The target was an Immunity protein 63 domain-containing protein from Thermoactinomyces.

Target sequence: MKWISNVHDDAGPAYLLALTEKLINRLKGTKGYPQLKKTIGMCWEWVEEKKHSADDIYFEFDNENDTGVSIYLELTDDPQEEQIWVCAMYAICYTIWRAYDHANEKYIPQPIEMVDHDTIEEFMKQIRQIDGYQAEWAERLQQYLLHNHPAESNKKIKRNELLKHID

Starting minibinder sequence: MSFAELLVYAFIQRMEEKFQRLVAEHGGDPSYDYEDVLESFEAQFEEALKKFFSPEEIAELKEYSEAFRRLRRFIAQFRSA

All structures and binding changes described here were predicted by computation, and none was observed in an experiment.

The first design changed the binder's Tyr9 to Ala and Glu47 to Arg, which left its predicted hold on the target tighter. In helix 1, Ala9 still lay against target Gln110 and Pro111 but no longer reached Met114. In helix 2, Glu47 had made no lasting contact, whereas Arg47 formed a salt bridge with target Glu74. A positive charge plausibly suited that acidic spot, although neither change was tried alone. This design became the parent sequence.

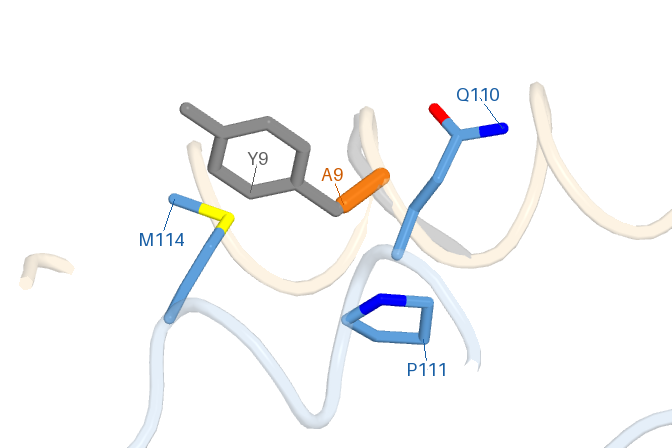
Tyr9 to Ala beside target Gln110, Pro111 and Met114, with the old side chain gray, the new one orange and target residues blue. These views use one predicted model apiece and draw its polar contacts as dashes; the description keeps to bonds found in a majority of the models.

Changing Gln13 to Asp, in helix 1, greatly weakened the modelled interaction. Gln13 had rested on target Tyr58, Pro109 and Pro111 and hydrogen-bonded to the backbone of Gln110. The shorter Asp traded all of this for a hydrogen bond to Tyr58 and brought its negative charge close to target Asp62. Lost reach and repulsion probably both counted, and Gln13 was kept.

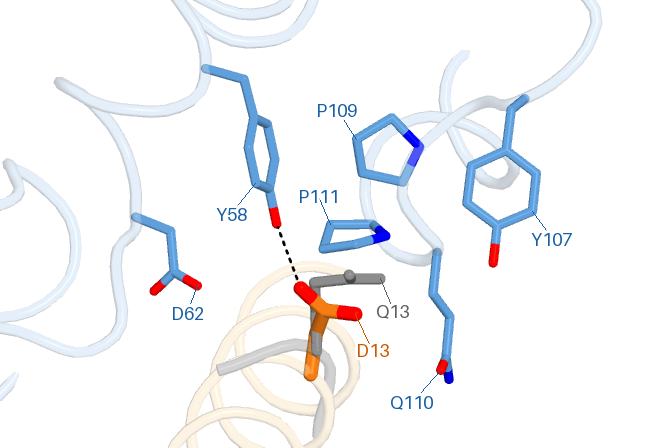
Gln13 to Asp, with target Tyr58, Asp62, Pro109, Gln110 and Pro111.

Next to the parent sequence, the design with Ala9 to Asp and Gln44 to Phe was predicted to bind far worse. No reliable bound arrangement emerged, so the new contacts were unknown. Ala9 had sat against target Gln110 and Pro111, while Gln44 in helix 2 had only grazed target Asp66. A charge against the proline ring or an aromatic group beside an acid could each have been costly.

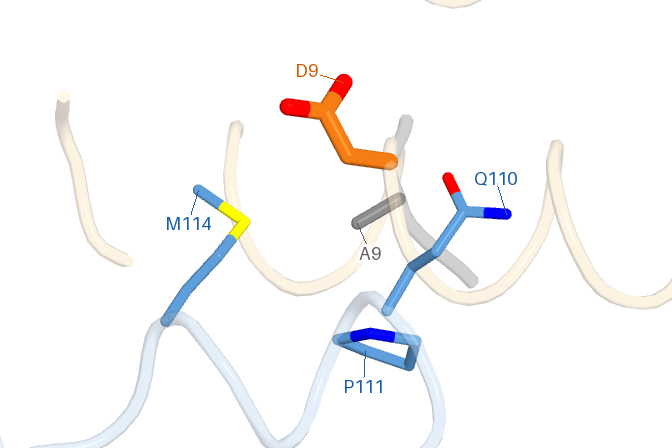
Ala9 to Asp, laid onto the parent's pose, near target Gln110, Pro111 and Met114.

Calculations indicated that Glu17 to Met, in helix 1, was roughly neutral toward complex formation. Glu17 had touched target Glu64 despite their like charges, and Met kept the contact without the charge. That repulsion apparently cost little, or Met offset the relief in some other way. The parent sequence stayed as it was.

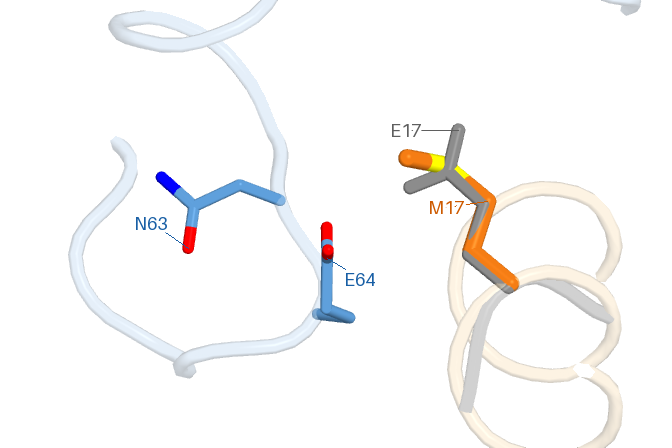
Glu17 to Met beside target Asn63 and Glu64.

Gln13 to Met with Lys51 to Leu left the computed hold much looser, and the binder could not be placed with confidence. Gln13 had hydrogen-bonded to the backbone of target Gln110. Lys51, in the loop after helix 2, had bonded to the backbone of target Thr76 and paired with Glu82. Neither nonpolar replacement could supply such bonds, which likely explained the loss, though their shares could not be separated.

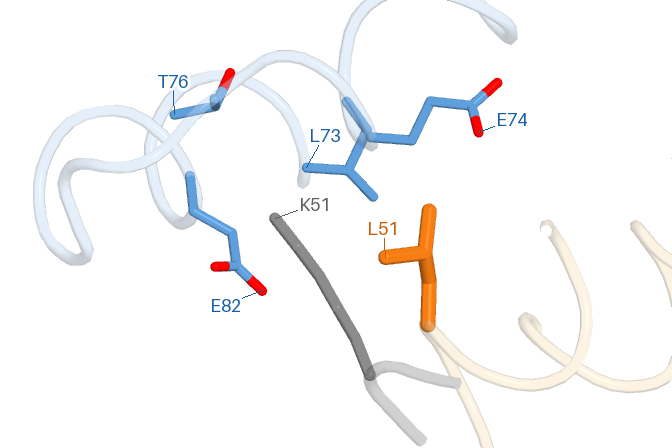
Lys51 to Leu, laid onto the parent's pose, among target Leu73, Glu74, Thr76 and Glu82.

Together, Gln44 to Tyr and Ala48 to Ser sharply weakened the predicted interaction, leaving no trustworthy model of the complex. These helix 2 positions had only brushed target Asp66 and Glu74, respectively, so the old contacts did not explain the result. Both designs with an aromatic residue at position 44 had lost heavily, but each carried a second change.

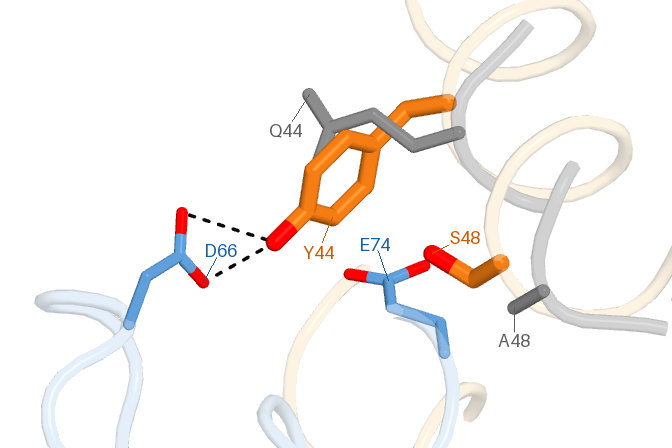
Gln44 to Tyr and Ala48 to Ser, with target Asp66 and Glu74.

The design combining Leu6 to Val and Ala10 to Leu bound far worse than its parent in the model, with no dependable placement. In helix 1, Leu6 had nestled against target Tyr90, Cys93 and Pro111, and Ala10 against target Phe61 and Pro111. Both replacements were hydrophobic, so shape was the likelier problem: Val may have fallen short, or Leu may have crowded the space that Ala had occupied.

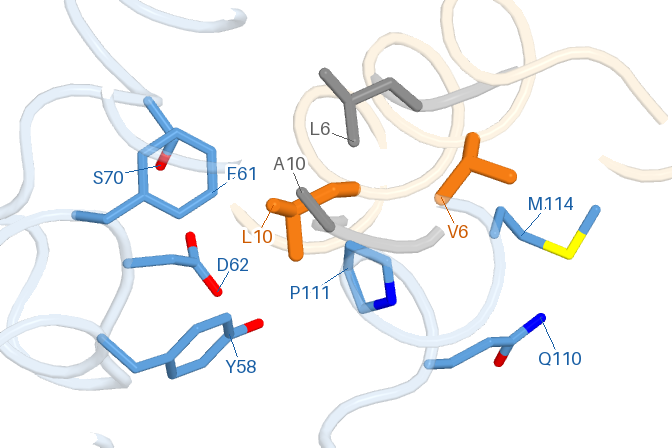
Leu6 to Val and Ala10 to Leu, near target Tyr58, Phe61, Pro111 and Met114.

Met1 to Asn with Ala9 to Trp was calculated to disfavor complex formation. At the binder's N-terminus, Met1 had covered target Met114 and Val115, while the polar Asn found no stable partner. Trp9 kept the contacts with target Gln110 and Pro111 and added Met114, but binder Leu6 lost target Tyr90 and binder Gln13 lost target Tyr58. The large ring may have shifted the helix, or the hydrophobic Met1 may have been missed.

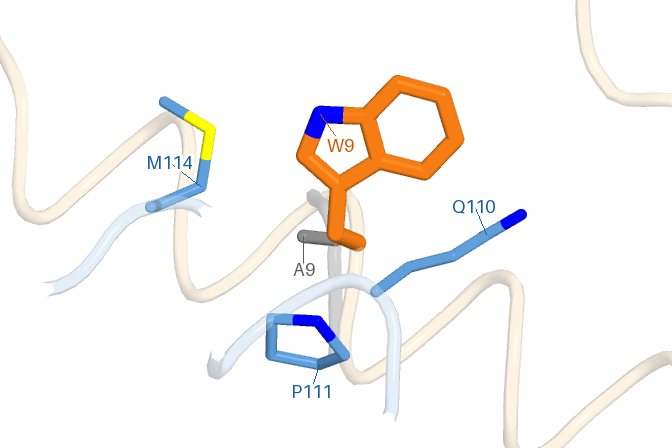
Ala9 to Trp against target Gln110, Pro111 and Met114.

Leu6 to Phe alone made the predicted grip much looser. The ring retained Leu's contacts with target Tyr90, Cys93 and Pro111 and also reached Met89 and Val115. Elsewhere, binder Arg14 replaced binder Arg47 as the salt-bridge partner of target Glu74. The wider contact did not account for the loss, although the rearrangement suggested that Phe fitted only by displacing the binder. Leu6 was retained.

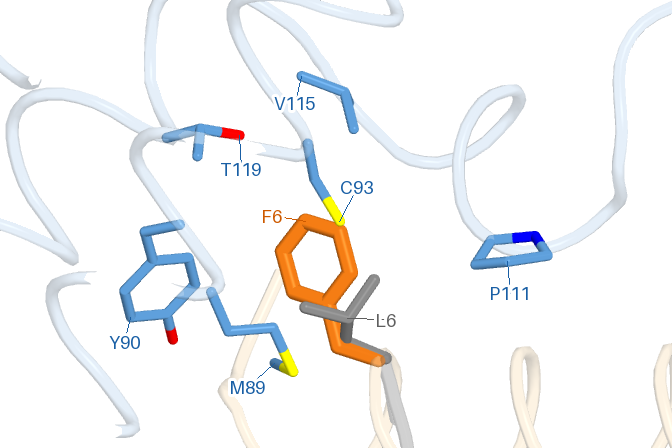
Leu6 to Phe among target Met89, Tyr90, Cys93, Pro111 and Val115.

Phe3 to Ile, at the start of helix 1, strengthened the computed interaction. Ile gave up target Leu73 but stayed against Val86, Met89 and Tyr90, and the backbone hydrogen bond to Tyr90 survived. Binder Met1 gained packing and a backbone hydrogen bond with that tyrosine, and binder Leu7 reached target Met89. The smaller branched side chain seemed to let its neighbors settle onto the hydrophobic patch. Ile3 joined the parent sequence.

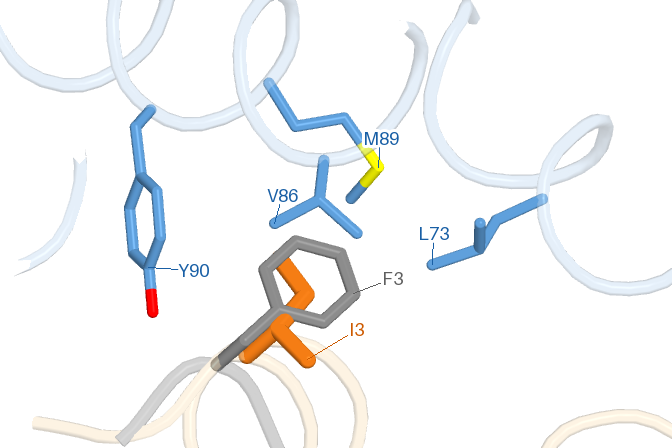
Phe3 to Ile, with target Leu73, Val86, Met89 and Tyr90.

Compared with this new parent, the design with Ala10 to Val and Glu17 to Gln was expected to bind worse. Val10 extended beyond target Pro111 to Phe61 and Asp62, while Gln17 touched target Glu64 without a like charge. Binder Met1, Ile3 and Leu6 lost contact with target Tyr90, Met89 and Pro111, respectively, although Leu6 picked up Met89. Extra bulk at position 10 may have unseated the start of the helix.

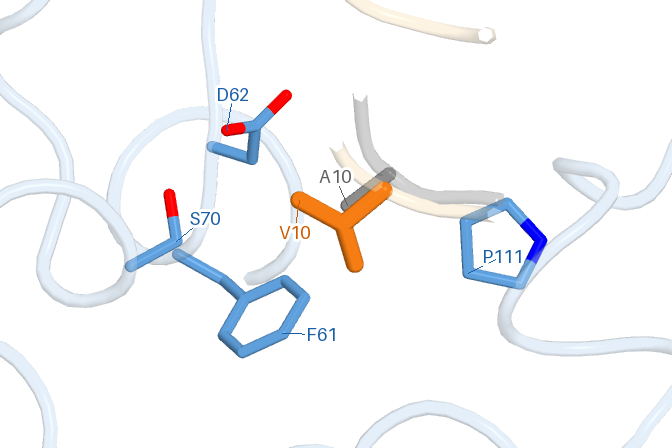
Ala10 to Val beside target Phe61, Asp62, Ser70 and Pro111.

In the calculations, changing the binder's Leu61 to Phe worked against complex formation. This helix 3 position had no consistent contact with the target before or after, so the interface offered no explanation. An effect on the binder's own packing was possible, and Leu61 stayed.

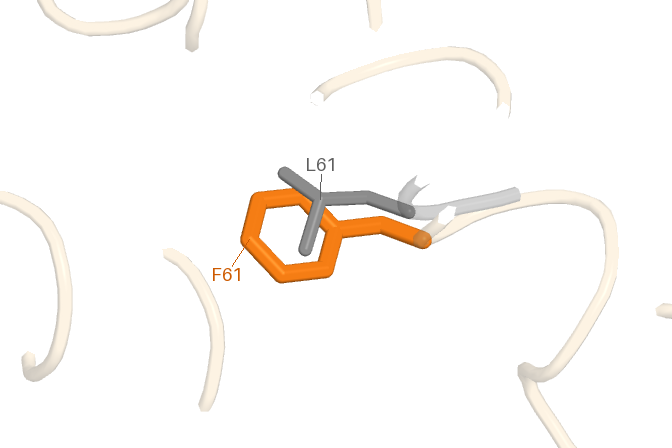
The binder's Leu61 to Phe, with no target residue near enough to draw.

Ala10 to Val with Gln13 to Asp loosened the modelled hold. Val10 again pressed on target Phe61, Asp62 and Pro111. Asp13 bonded to target Tyr58 and touched Pro111, but lost the Gln110 backbone bond and sat near Asp62. Binder Arg14 also lost its salt bridge to target Asp66. The decline was milder than with Asp13 alone, but the parents differed, so this did not show that Val helped.

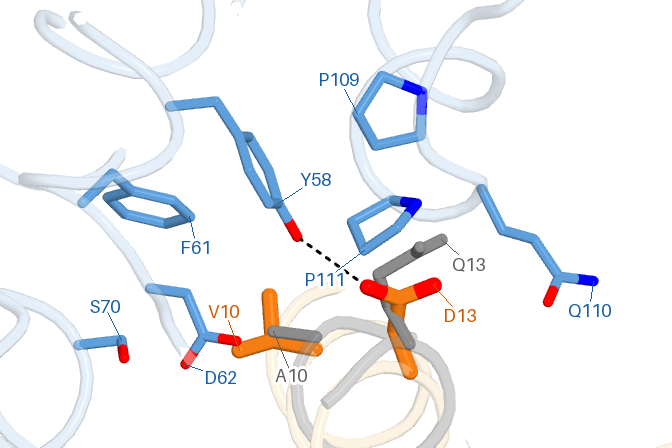
Ala10 to Val and Gln13 to Asp, with target Tyr58, Phe61, Asp62, Gln110 and Pro111.

Leu6 to Asn with Lys51 to Asp severely weakened the predicted interaction, and the binder's position became uncertain. Asn put a polar amide where Leu had met target Tyr90, Cys93 and Pro111. Lys51 had hydrogen-bonded to target Leu73 and Thr76, leaned on Glu74 and formed a salt bridge with Glu82, so Asp reversed the charge in an acidic region. Either mismatch might have sufficed.

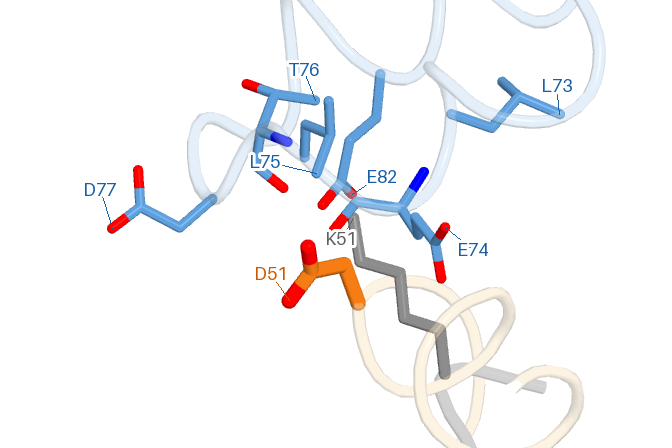
Lys51 to Asp among target Leu73, Glu74, Thr76, Asp77 and Glu82.

Against the parent sequence, the design with Arg14 to Tyr and Phe52 to Arg was computed to bind far worse and gave no credible complex. Arg14 in helix 1 had formed salt bridges with target Asp62 and Asp66 and a hydrogen bond with Ser70, a network that uncharged Tyr could not reproduce. In the binder's loop, Phe52 had rested on target Leu73, presumably a poor partner for Arg. The two effects were not separated.

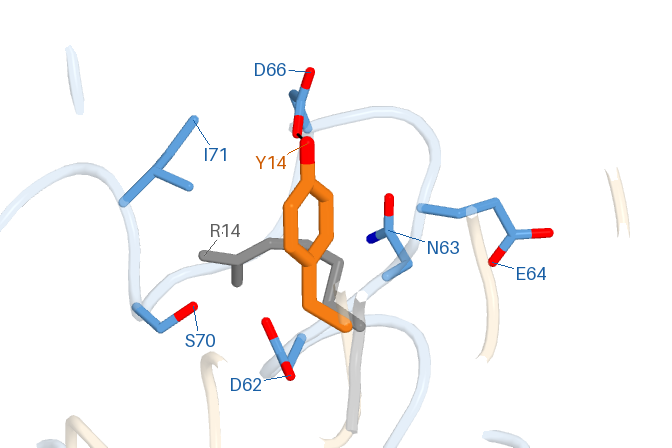
Arg14 to Tyr near target Asp62, Asn63, Asp66 and Ser70.

Calculations showed Ala9 to Leu with Ala10 to Tyr strongly disfavoring the complex, for which no convincing arrangement was found. Both alanines had lain against target Pro111, and Ala9 also against Gln110. Because position 9 had accommodated Tyr in the starting design, crowding at position 10 seemed the likelier cause.

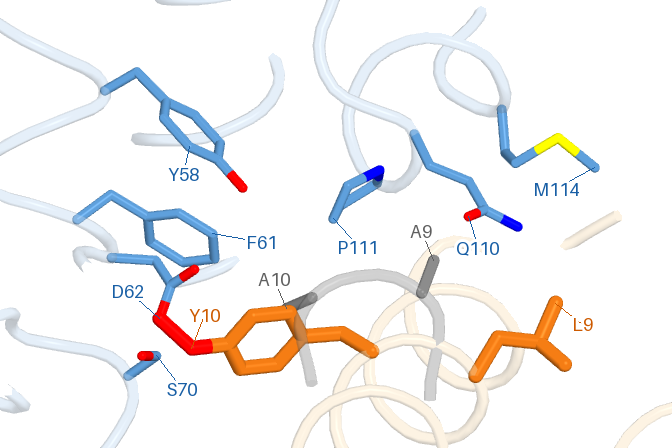
Ala9 to Leu and Ala10 to Tyr, near target Tyr58, Phe61, Gln110 and Pro111.

Glu17 to Gln with Glu46 to Asp tightened the predicted hold. Gln17 lay against target Glu64, replacing a like charge with a neutral polar group, while position 46 in helix 2 had no persistent target contact in either form. Relief of repulsion was plausible, but Met17 had also removed the charge without benefit, so neither change could take the credit alone. The result also pointed to Val10 as the liability in its earlier pairing with Gln17. Both changes entered the parent sequence.

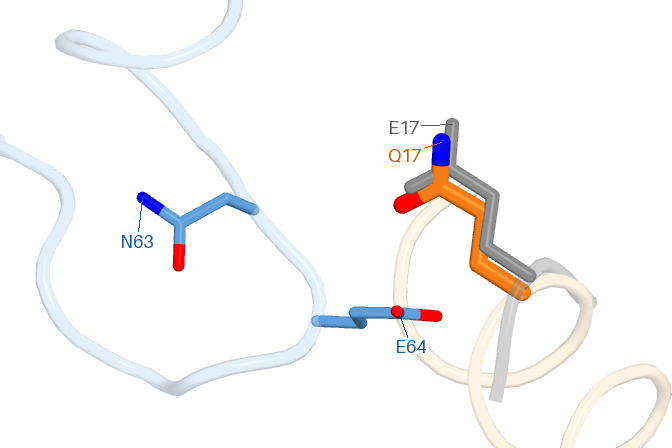
Glu17 to Gln beside target Asn63 and Glu64.

Ser2 to Leu with Gln17 to Arg markedly weakened the modelled interaction. Ser2, in the N-terminal loop, had scarcely met target Tyr90, whereas Leu spread over Tyr90, Thr119 and Glu122. Binder Met1 lost its backbone bond to target Tyr90 and its contacts with Met114 and Val115, suggesting that Leu2 had displaced it. Arg17 touched target Glu64 but formed no salt bridge. Neither change was kept.

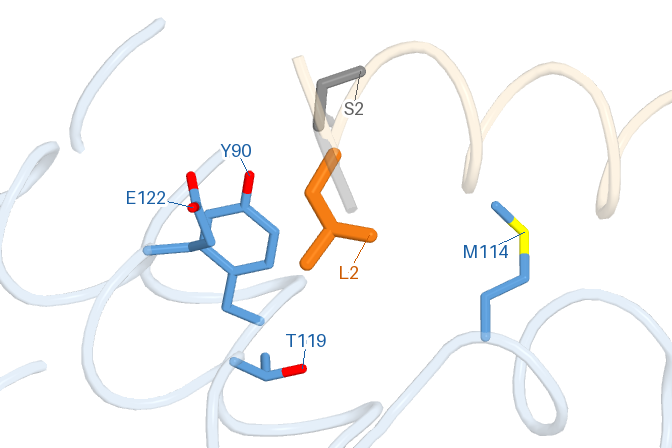
Ser2 to Leu, with target Tyr90, Met114, Thr119 and Glu122.

The best design overall carried Phe3 to Ile, Tyr9 to Ala, Glu17 to Gln, Glu46 to Asp and Glu47 to Arg. It was predicted to bind far better than the starting design, with a confidently modelled interface, although the Arg47 salt bridge was no longer among its contacts.

Final sequence: MSIAELLVAAFIQRMEQKFQRLVAEHGGDPSYDYEDVLESFEAQFDRALKKFFSPEEIAELKEYSEAFRRLRRFIAQFRSA

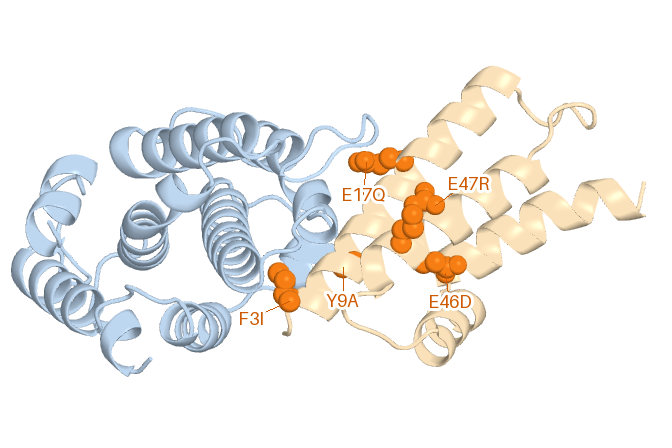
The whole final complex, with the target pale blue, the binder pale orange and side chains that differ from the start shown as orange spheres.

The predictions favored a binder whose first helix fitted the target's hydrophobic surface closely. Binder Met1, Ile3, Leu6 and Leu7 covered the patch around target Met89, Tyr90, Cys93 and Met114, and Phe did worse than the aliphatic residue at both positions 3 and 6. Small alanines at binder positions 9 and 10 suited target Pro111, and every design that enlarged position 10 lost ground, though always alongside another change.

Further along, the predictions favored a neutral Gln13 long enough to reach the target's Gln110 backbone, and an uncharged Gln17 beside target Glu64. Positive side chains faced the target's acids: Arg14, Lys18 and Arg21 at target Asp62, Glu64 and Asp66, and Lys51 at target Glu82, with the binder's Phe52 covering target Leu73. The main things to avoid were an acid near target Asp62 and added bulk at position 6. Paired changes also argued, less firmly, against removing Arg14 or Lys51, displacing Met1, or placing an aromatic residue at position 44.